Tuning a minibinder against a Larkinella rosea peptidase-domain protein

A leucine on an exposed strand stood out at this site, offering a binder both a backbone to pair with and a greasy side chain to cover. It belonged to the target, a Peptidase S24/S26A/S26B/S26C domain-containing protein from Larkinella rosea, possibly represented here by just one domain. All structures and outcomes below came from computational prediction and assessment of the interface, not from measurement.

The target sequence: MDPQENKSPRLSNAILIGQLQPEHIAEIPFVSKEIVPAFIENGFGVIEYSYPYFLGSKNQVKITHKHIVYEAIDDSMKPSIKQGDKILGYFIGKEELESINEGMYILIFNDQLMMRRIRENTLSTNGTRLLYTDNDQLAPKVAFLGDISEVWNAIGSNVSVP

The 86-residue starting binder: QETVTGDLNIPAKSLNDAVQKAIVIIYEAYREALKEKADEGDDEELNLWARIYKDPDDDGPDEDGYFNLRVEMPKELYRVALLLLQ

Co-folded model of the target and the binder:
Amino acid sequence: MDPQENKSPRLSNAILIGQLQPEHIAEIPFVSKEIVPAFIENGFGVIEYSYPYFLGSKNQVKITHKHIVYEAIDDSMKPSIKQGDKILGYFIGKEELESINEGMYILIFNDQLMMRRIRENTLSTNGTRLLYTDNDQLAPKVAFLGDISEVWNAIGSNVSVP
Amino acid sequence: QETVTGDLNIPAKSLNDAVQKAIVIIYEAYREALKEKADEGDDEELNLWARIYKDPDDDGPDEDGYFNLRVEMPKELYRVALLLLQ
């Protein structure tokens, strides 16, 4: 028996099922809904605050200068992502879109910051990518690569508490 | 920094889901507590940690879909976490 469990008050029979430690949280530059227009226009330099992002107790993600936390601004990716959810993004750049076949991404498309799912690579067929929403009430967008300026892989999410 | 033991009631589909949601609530409480300190000019350090437990007999959610989790954590974070759950 671990002595730590014996030292827990009232918890002598309780089973430890989760733990939050500082190393499970990273302070990551935060693109809030409020700064989105400035971020689109001026980039990383407008970010003034970090978000304390929960990486998970078994986290294998190493945080670098390529990471951002994006605040989801709408329900286009429901039920996977709800408005207000915090999304961990990893910058990959638009050249990676040429070879990607699937995944969830944060993109700047026609000066709008959005999240979309990519399901197939249609570039060789017609020079475009299809930008799907997980919300089945919304049609996908058809994008030429020239209309996409920035791309992050969406590699995690923290749910918003009401 | 004072430590407390208390309960959190979390709507969830599974125990693992409940633990994940509890962790999110606790760190949202941390963010809110940091805002309070900043607004008050309080520079006292606030530590982020928690331990989450269940009773051995706790097999699943109640009829309304809630898990009762026991937590050991800083008192200030627990207070704010309860406010966020209201």

That leucine was target L20. The binder's second strand paired with target I15 to L20, while its first helix lay against target I17, L20, I25, P52, F54 and V161. Each step mutated the current lead, initially this starting binder, and was compared with it. Mutations always refer to the binder.

Step 1 made Y27D in the first helix, where the tyrosine rested on target I25 and P52. Predicted affinity was lower, and the mutation was dropped. The complex could not be modelled reliably, but a short, charged aspartate was probably a poor substitute for a ring covering nonpolar residues.

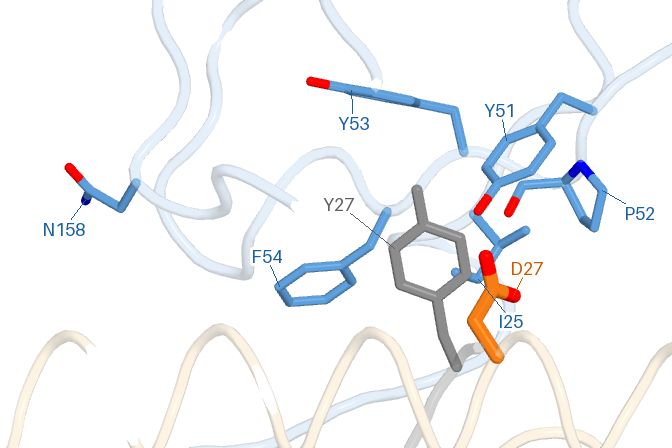
Y27D near target I25, P52 and F54, with the old side chain gray, the new one orange and target residues blue. Dashes in these pictures mark polar contacts in a single prediction; the description keeps to bonds found in a majority of the models.

Step 2 combined E32L, at a first-helix position with no consistent target contact, and L48Y, at a loop leucine touching target L20. The modelled interface deteriorated, so the lead stood. With no trustworthy placement of the binder, neither mutation could be singled out.

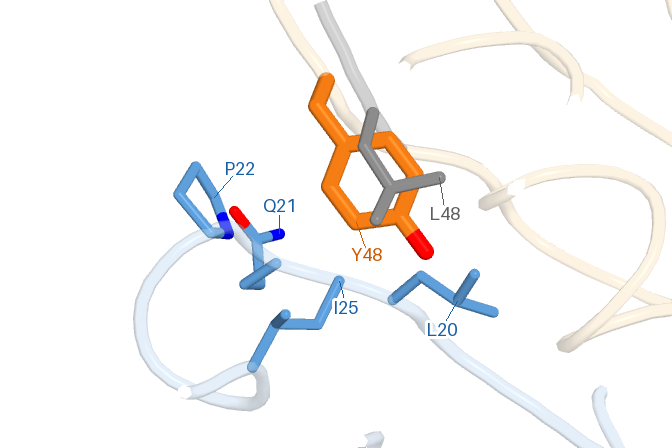
L48Y beside target L20, Q21, P22 and I25.

Step 3 put A50K and R51Y into the pairing strand. The alanine's backbone had hydrogen-bonded to target L20, and the arginine had lain against target L16. The pair was predicted to be severely damaging and was discarded. The binding geometry became uncertain; the bulkier residues may have hindered strand pairing.

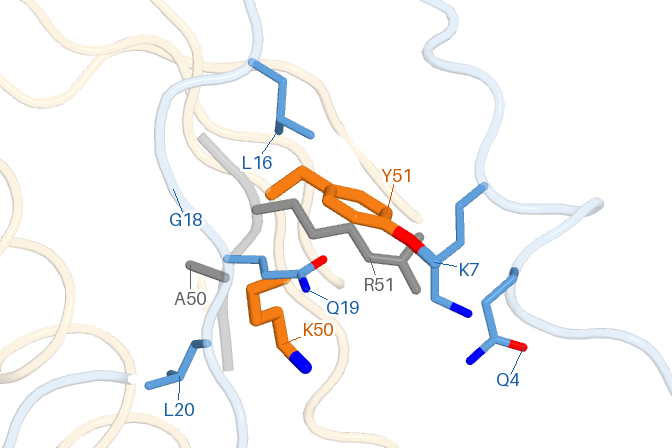
A50K and R51Y near target L16, G18, Q19 and L20.

In step 4, V24I altered a first-helix valine that only grazed target V159 and V161, while R70F replaced a third-strand arginine that touched target L11 and sat near the like-charged target R10. Predicted affinity was higher, and this became the current lead. Binder I24 now nestled against target F54 and V161, and F70 against target R10 and L11. Binder D7 and R31 gained salt bridges to target R10 and E27, respectively. Fuller hydrophobic packing or relief of charge repulsion could have helped, but this step could not separate them.

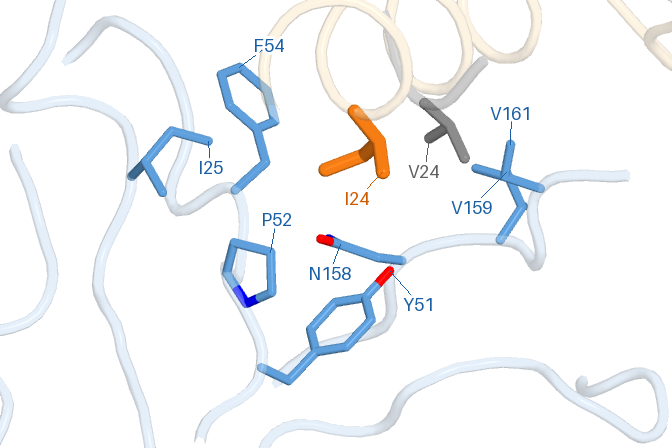
V24I among target F54, V159 and V161.

Step 5 tried T5Y, where the first strand brushed target L11, with Y78I, at a second-helix position lacking steady contact. Both were predicted to be tolerated, without a gain, and were not kept. The new tyrosine leaned on target L11 and binder F70 reached target A14, but this extra contact apparently added little.

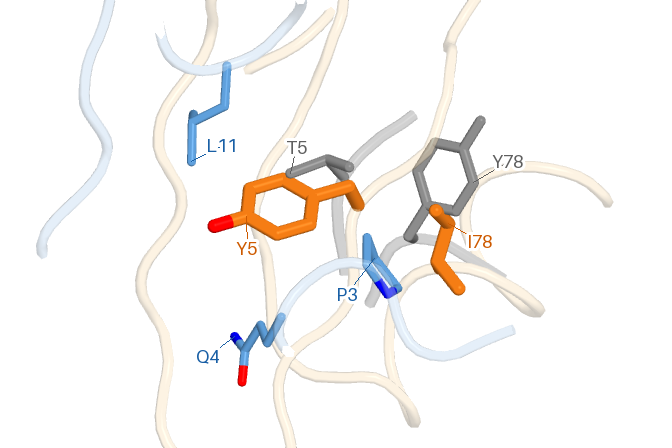
T5Y and Y78I, with target P3, Q4 and L11.

Step 6 paired I24S, replacing the isoleucine against target F54 and V161, with E72D, shortening a third-strand glutamate that skimmed target L11. Predicted affinity was much lower, and the lead was unchanged. The binder shifted, S24 only grazed target Y51 and P52, and D72 made no stable contact. Binder I25 also left target V161. A small polar serine on a hydrophobic patch was the likelier cause, though it was not tested alone.

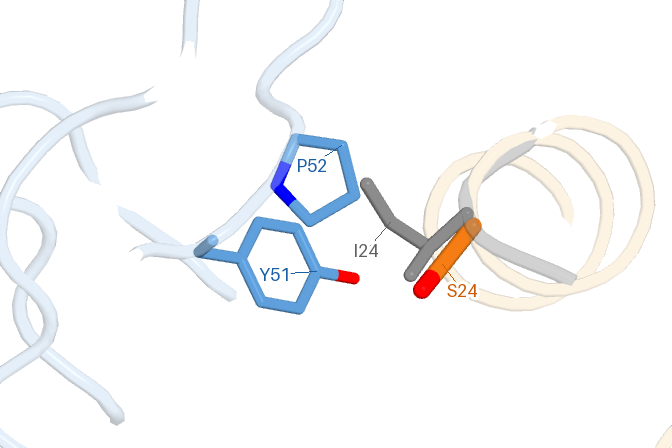
I24S near target Y51 and P52, with the old binder laid onto the new pose.

Step 7 reversed a charge with R51E, at the pairing-strand position lying on target L16. The modelled interface improved, and the mutation was carried forward. Glutamate kept that contact, while binder T5, I23 and P56 gained packing on target L11, I25 and I15, respectively, and binder D55 lost a salt bridge to target R10. The glutamate formed no salt bridge itself, so the benefit may have been indirect.

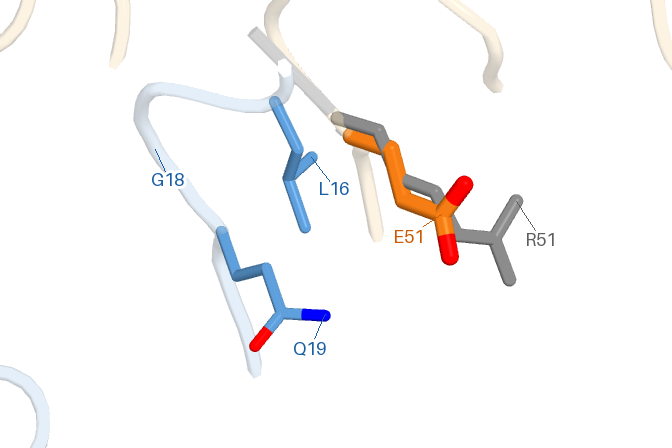
R51E beside target L16, G18 and Q19.

Step 8 trimmed two valines through V4A and V19A. The former, in the first strand, had no regular contact; the latter, in the first helix, touched target I17. The combination was predicted to be damaging and was set aside. A19 still reached target I17, but binder I23 lost target I25. Smaller side chains may have loosened the interface or the binder's own core.

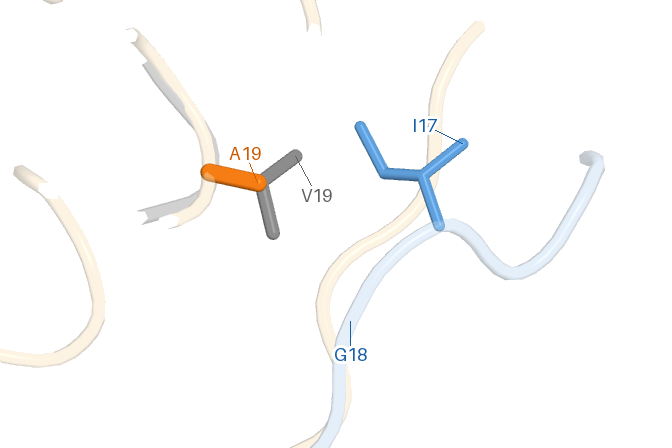
V19A next to target I17 and G18.

Step 9 tested A50L alone, at the alanine whose backbone bonded to target L20. Predicted affinity was far lower, so alanine stayed. Leucine preserved the hydrogen bonding and added packing on target L20, yet binder D17 and Q20 lost their hold on target V159, and binder K21 on target P162. Bulk here seemed to cost contacts elsewhere, consistent with the earlier result involving lysine.

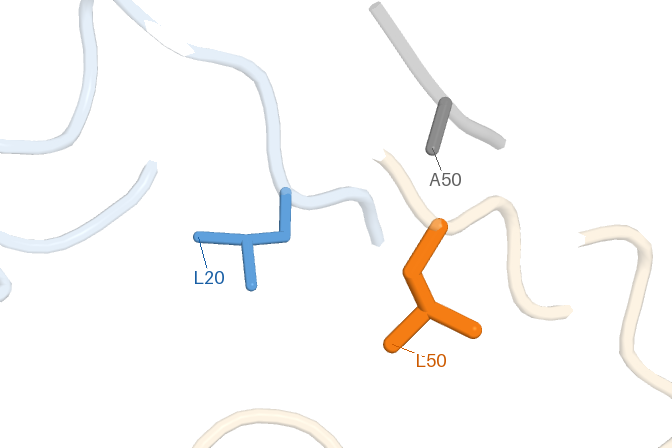
A50L against target L20.

Step 10 introduced E28L in the first helix, where glutamate made only glancing contact with target P52. This was predicted to be advantageous and joined the current lead. Leucine touched the proline just as lightly, and binder I23 lost its packing on target I25, so the contacts did not explain the gain. Leucine may simply have suited the nonpolar surroundings better than a charge.

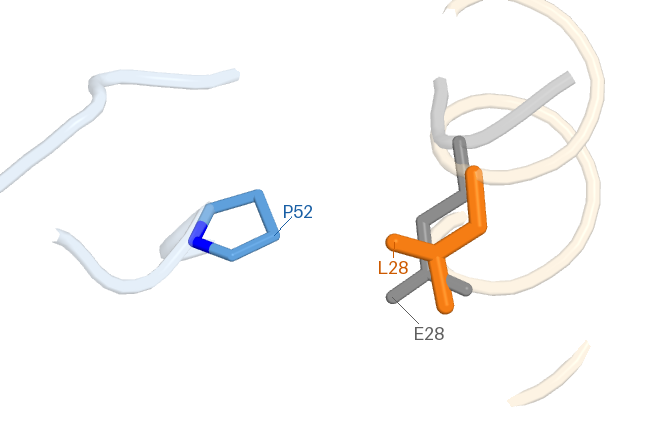
E28L near target P52.

With F70R, step 11 restored the original arginine in place of the ring lying on target R10 and L11. Predicted affinity was about the same, and the lead retained phenylalanine. Arginine scarcely reached target L11. The ring thus seemed dispensable in this background, pointing to V24I as the more likely source of the gain in step 4.

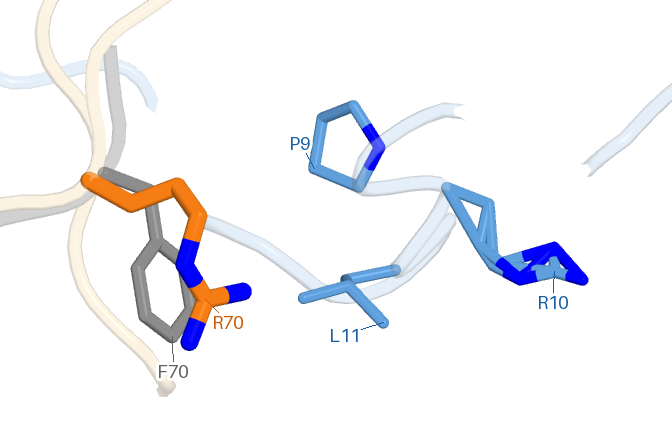
F70R beside target P9, R10 and L11.

Step 12 made Q1N at the binder's N-terminus, which had no persistent target contact. The modelled interface held level, and glutamine remained. Asparagine made no lasting contact either, as might be expected of a similar amide at a chain end.

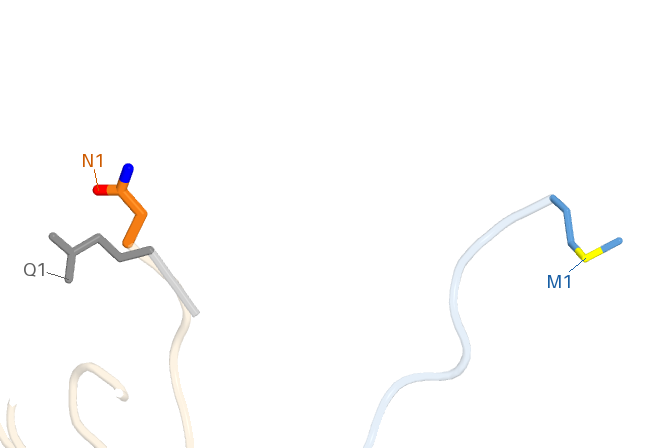
Q1N with target M1.

Next door, E2A in step 13 removed a glutamate that also lacked steady contact. It was predicted to be tolerated but brought no advantage and was left out. Alanine likewise stayed unengaged, suggesting that this charge mattered little.

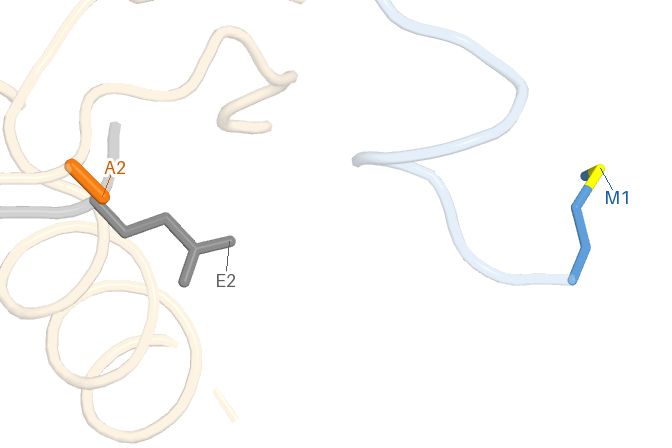
E2A with target M1.

Step 14 combined T3L, at a first-strand position without stable contact, and L48Y, at the loop leucine then resting on target L20 and P22. The modelled interface deteriorated sharply, and both were rejected. L3 found no partner, while Y48 spread across target L20, Q21, P22 and I25, and binder L15 lost target I17. Having appeared in two unfavorable pairs, the tyrosine was the suspect, perhaps through crowding, though it was never isolated.

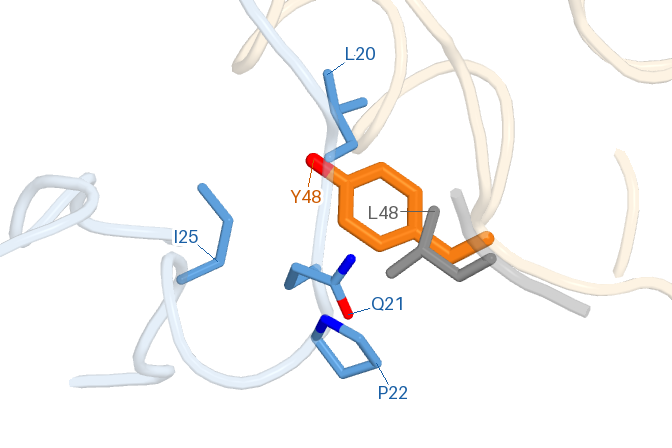
L48Y with target L20, Q21, P22 and I25.

Step 15 made I26F, at a first-helix isoleucine touching target L20. Predicted affinity fell steeply, and isoleucine was retained. The ring reached target L20, Q21, P22 and I25, but the binder moved, its L15 leaving target I17 and its Q20 losing a hydrogen bond to the backbone of target V159. The larger side chain probably levered the helix out of position.

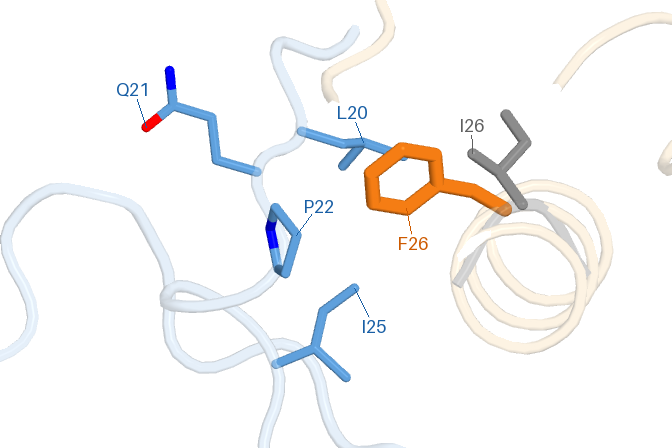
I26F near target L20, Q21, P22 and I25, with the old binder laid onto the new pose.

In step 16, D7E lengthened the first-strand aspartate that formed a salt bridge with target R10. Predicted affinity hardly changed, and the lead stayed as it was. Glutamate did not maintain the bridge, implying that this peripheral charge pair contributed little.

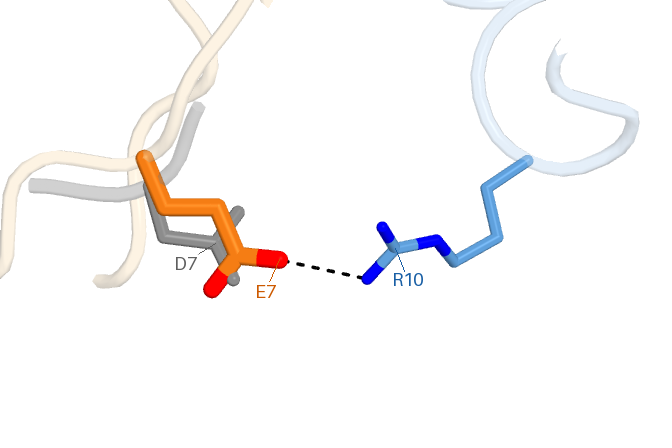
D7E near target R10.

Step 17 tried E72Y at the third-strand glutamate skimming target L11. The modelled interface was comparable, and the mutation was not adopted. Tyrosine made equally faint contact, so its ring apparently found little to grip.

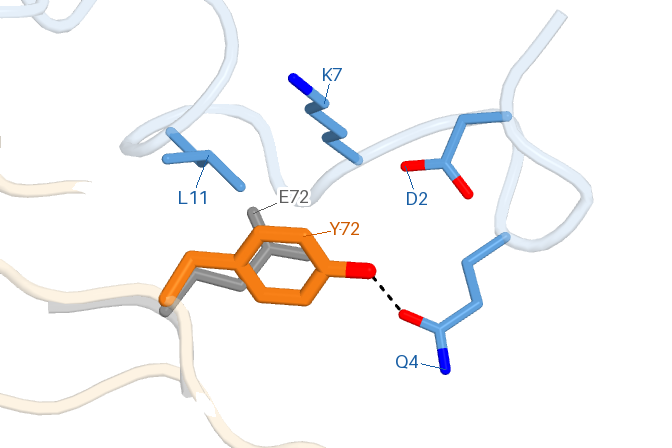
E72Y near target Q4, K7 and L11.

The best design was the lead from step 10, carrying V24I, E28L, R51E and R70F. Its complex was confidently modelled, with predicted affinity far higher than at the start.

Its sequence: QETVTGDLNIPAKSLNDAVQKAIIIIYLAYREALKEKADEGDDEELNLWAEIYKDPDDDGPDEDGYFNLFVEMPKELYRVALLLLQ

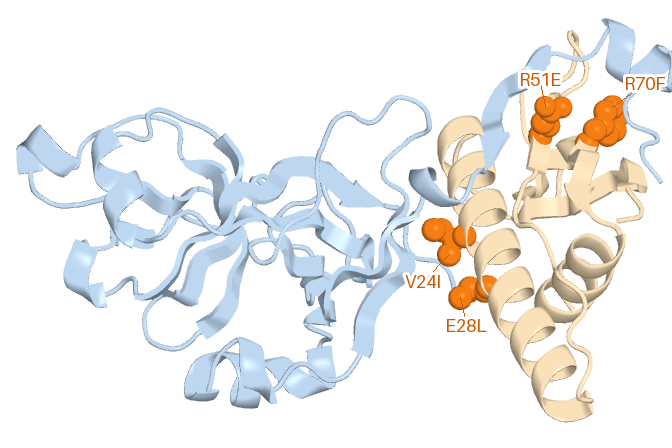
The whole final complex, with the target pale blue, the binder pale orange and side chains that differ from the start as orange spheres.

For this target, the predictions favored a strand that paired through binder A50, I52 and K54 with target L20, G18, I17 and I15, backed by a hydrophobic helix face. They preferred small alanine at binder position 50 and glutamate over arginine at 51. On the helix, the favored pattern had isoleucine at 24 against target F54 and V161, valine at 19 against target I17, tyrosine at 27 over target I25 and P52, and leucine at 28. The support for positions 19 and 24 came from paired mutations.

Around target L20, the models favored moderate aliphatic side chains, namely binder I26 and L48. The changes to avoid were added bulk at 26, 50 and probably 48, and short polar residues at 27 and probably 24. The binder's N-terminus and the edge facing target R10 and L11 were permissive but offered little. Extra local contact was no sure route to higher predicted affinity, especially when it displaced contacts elsewhere.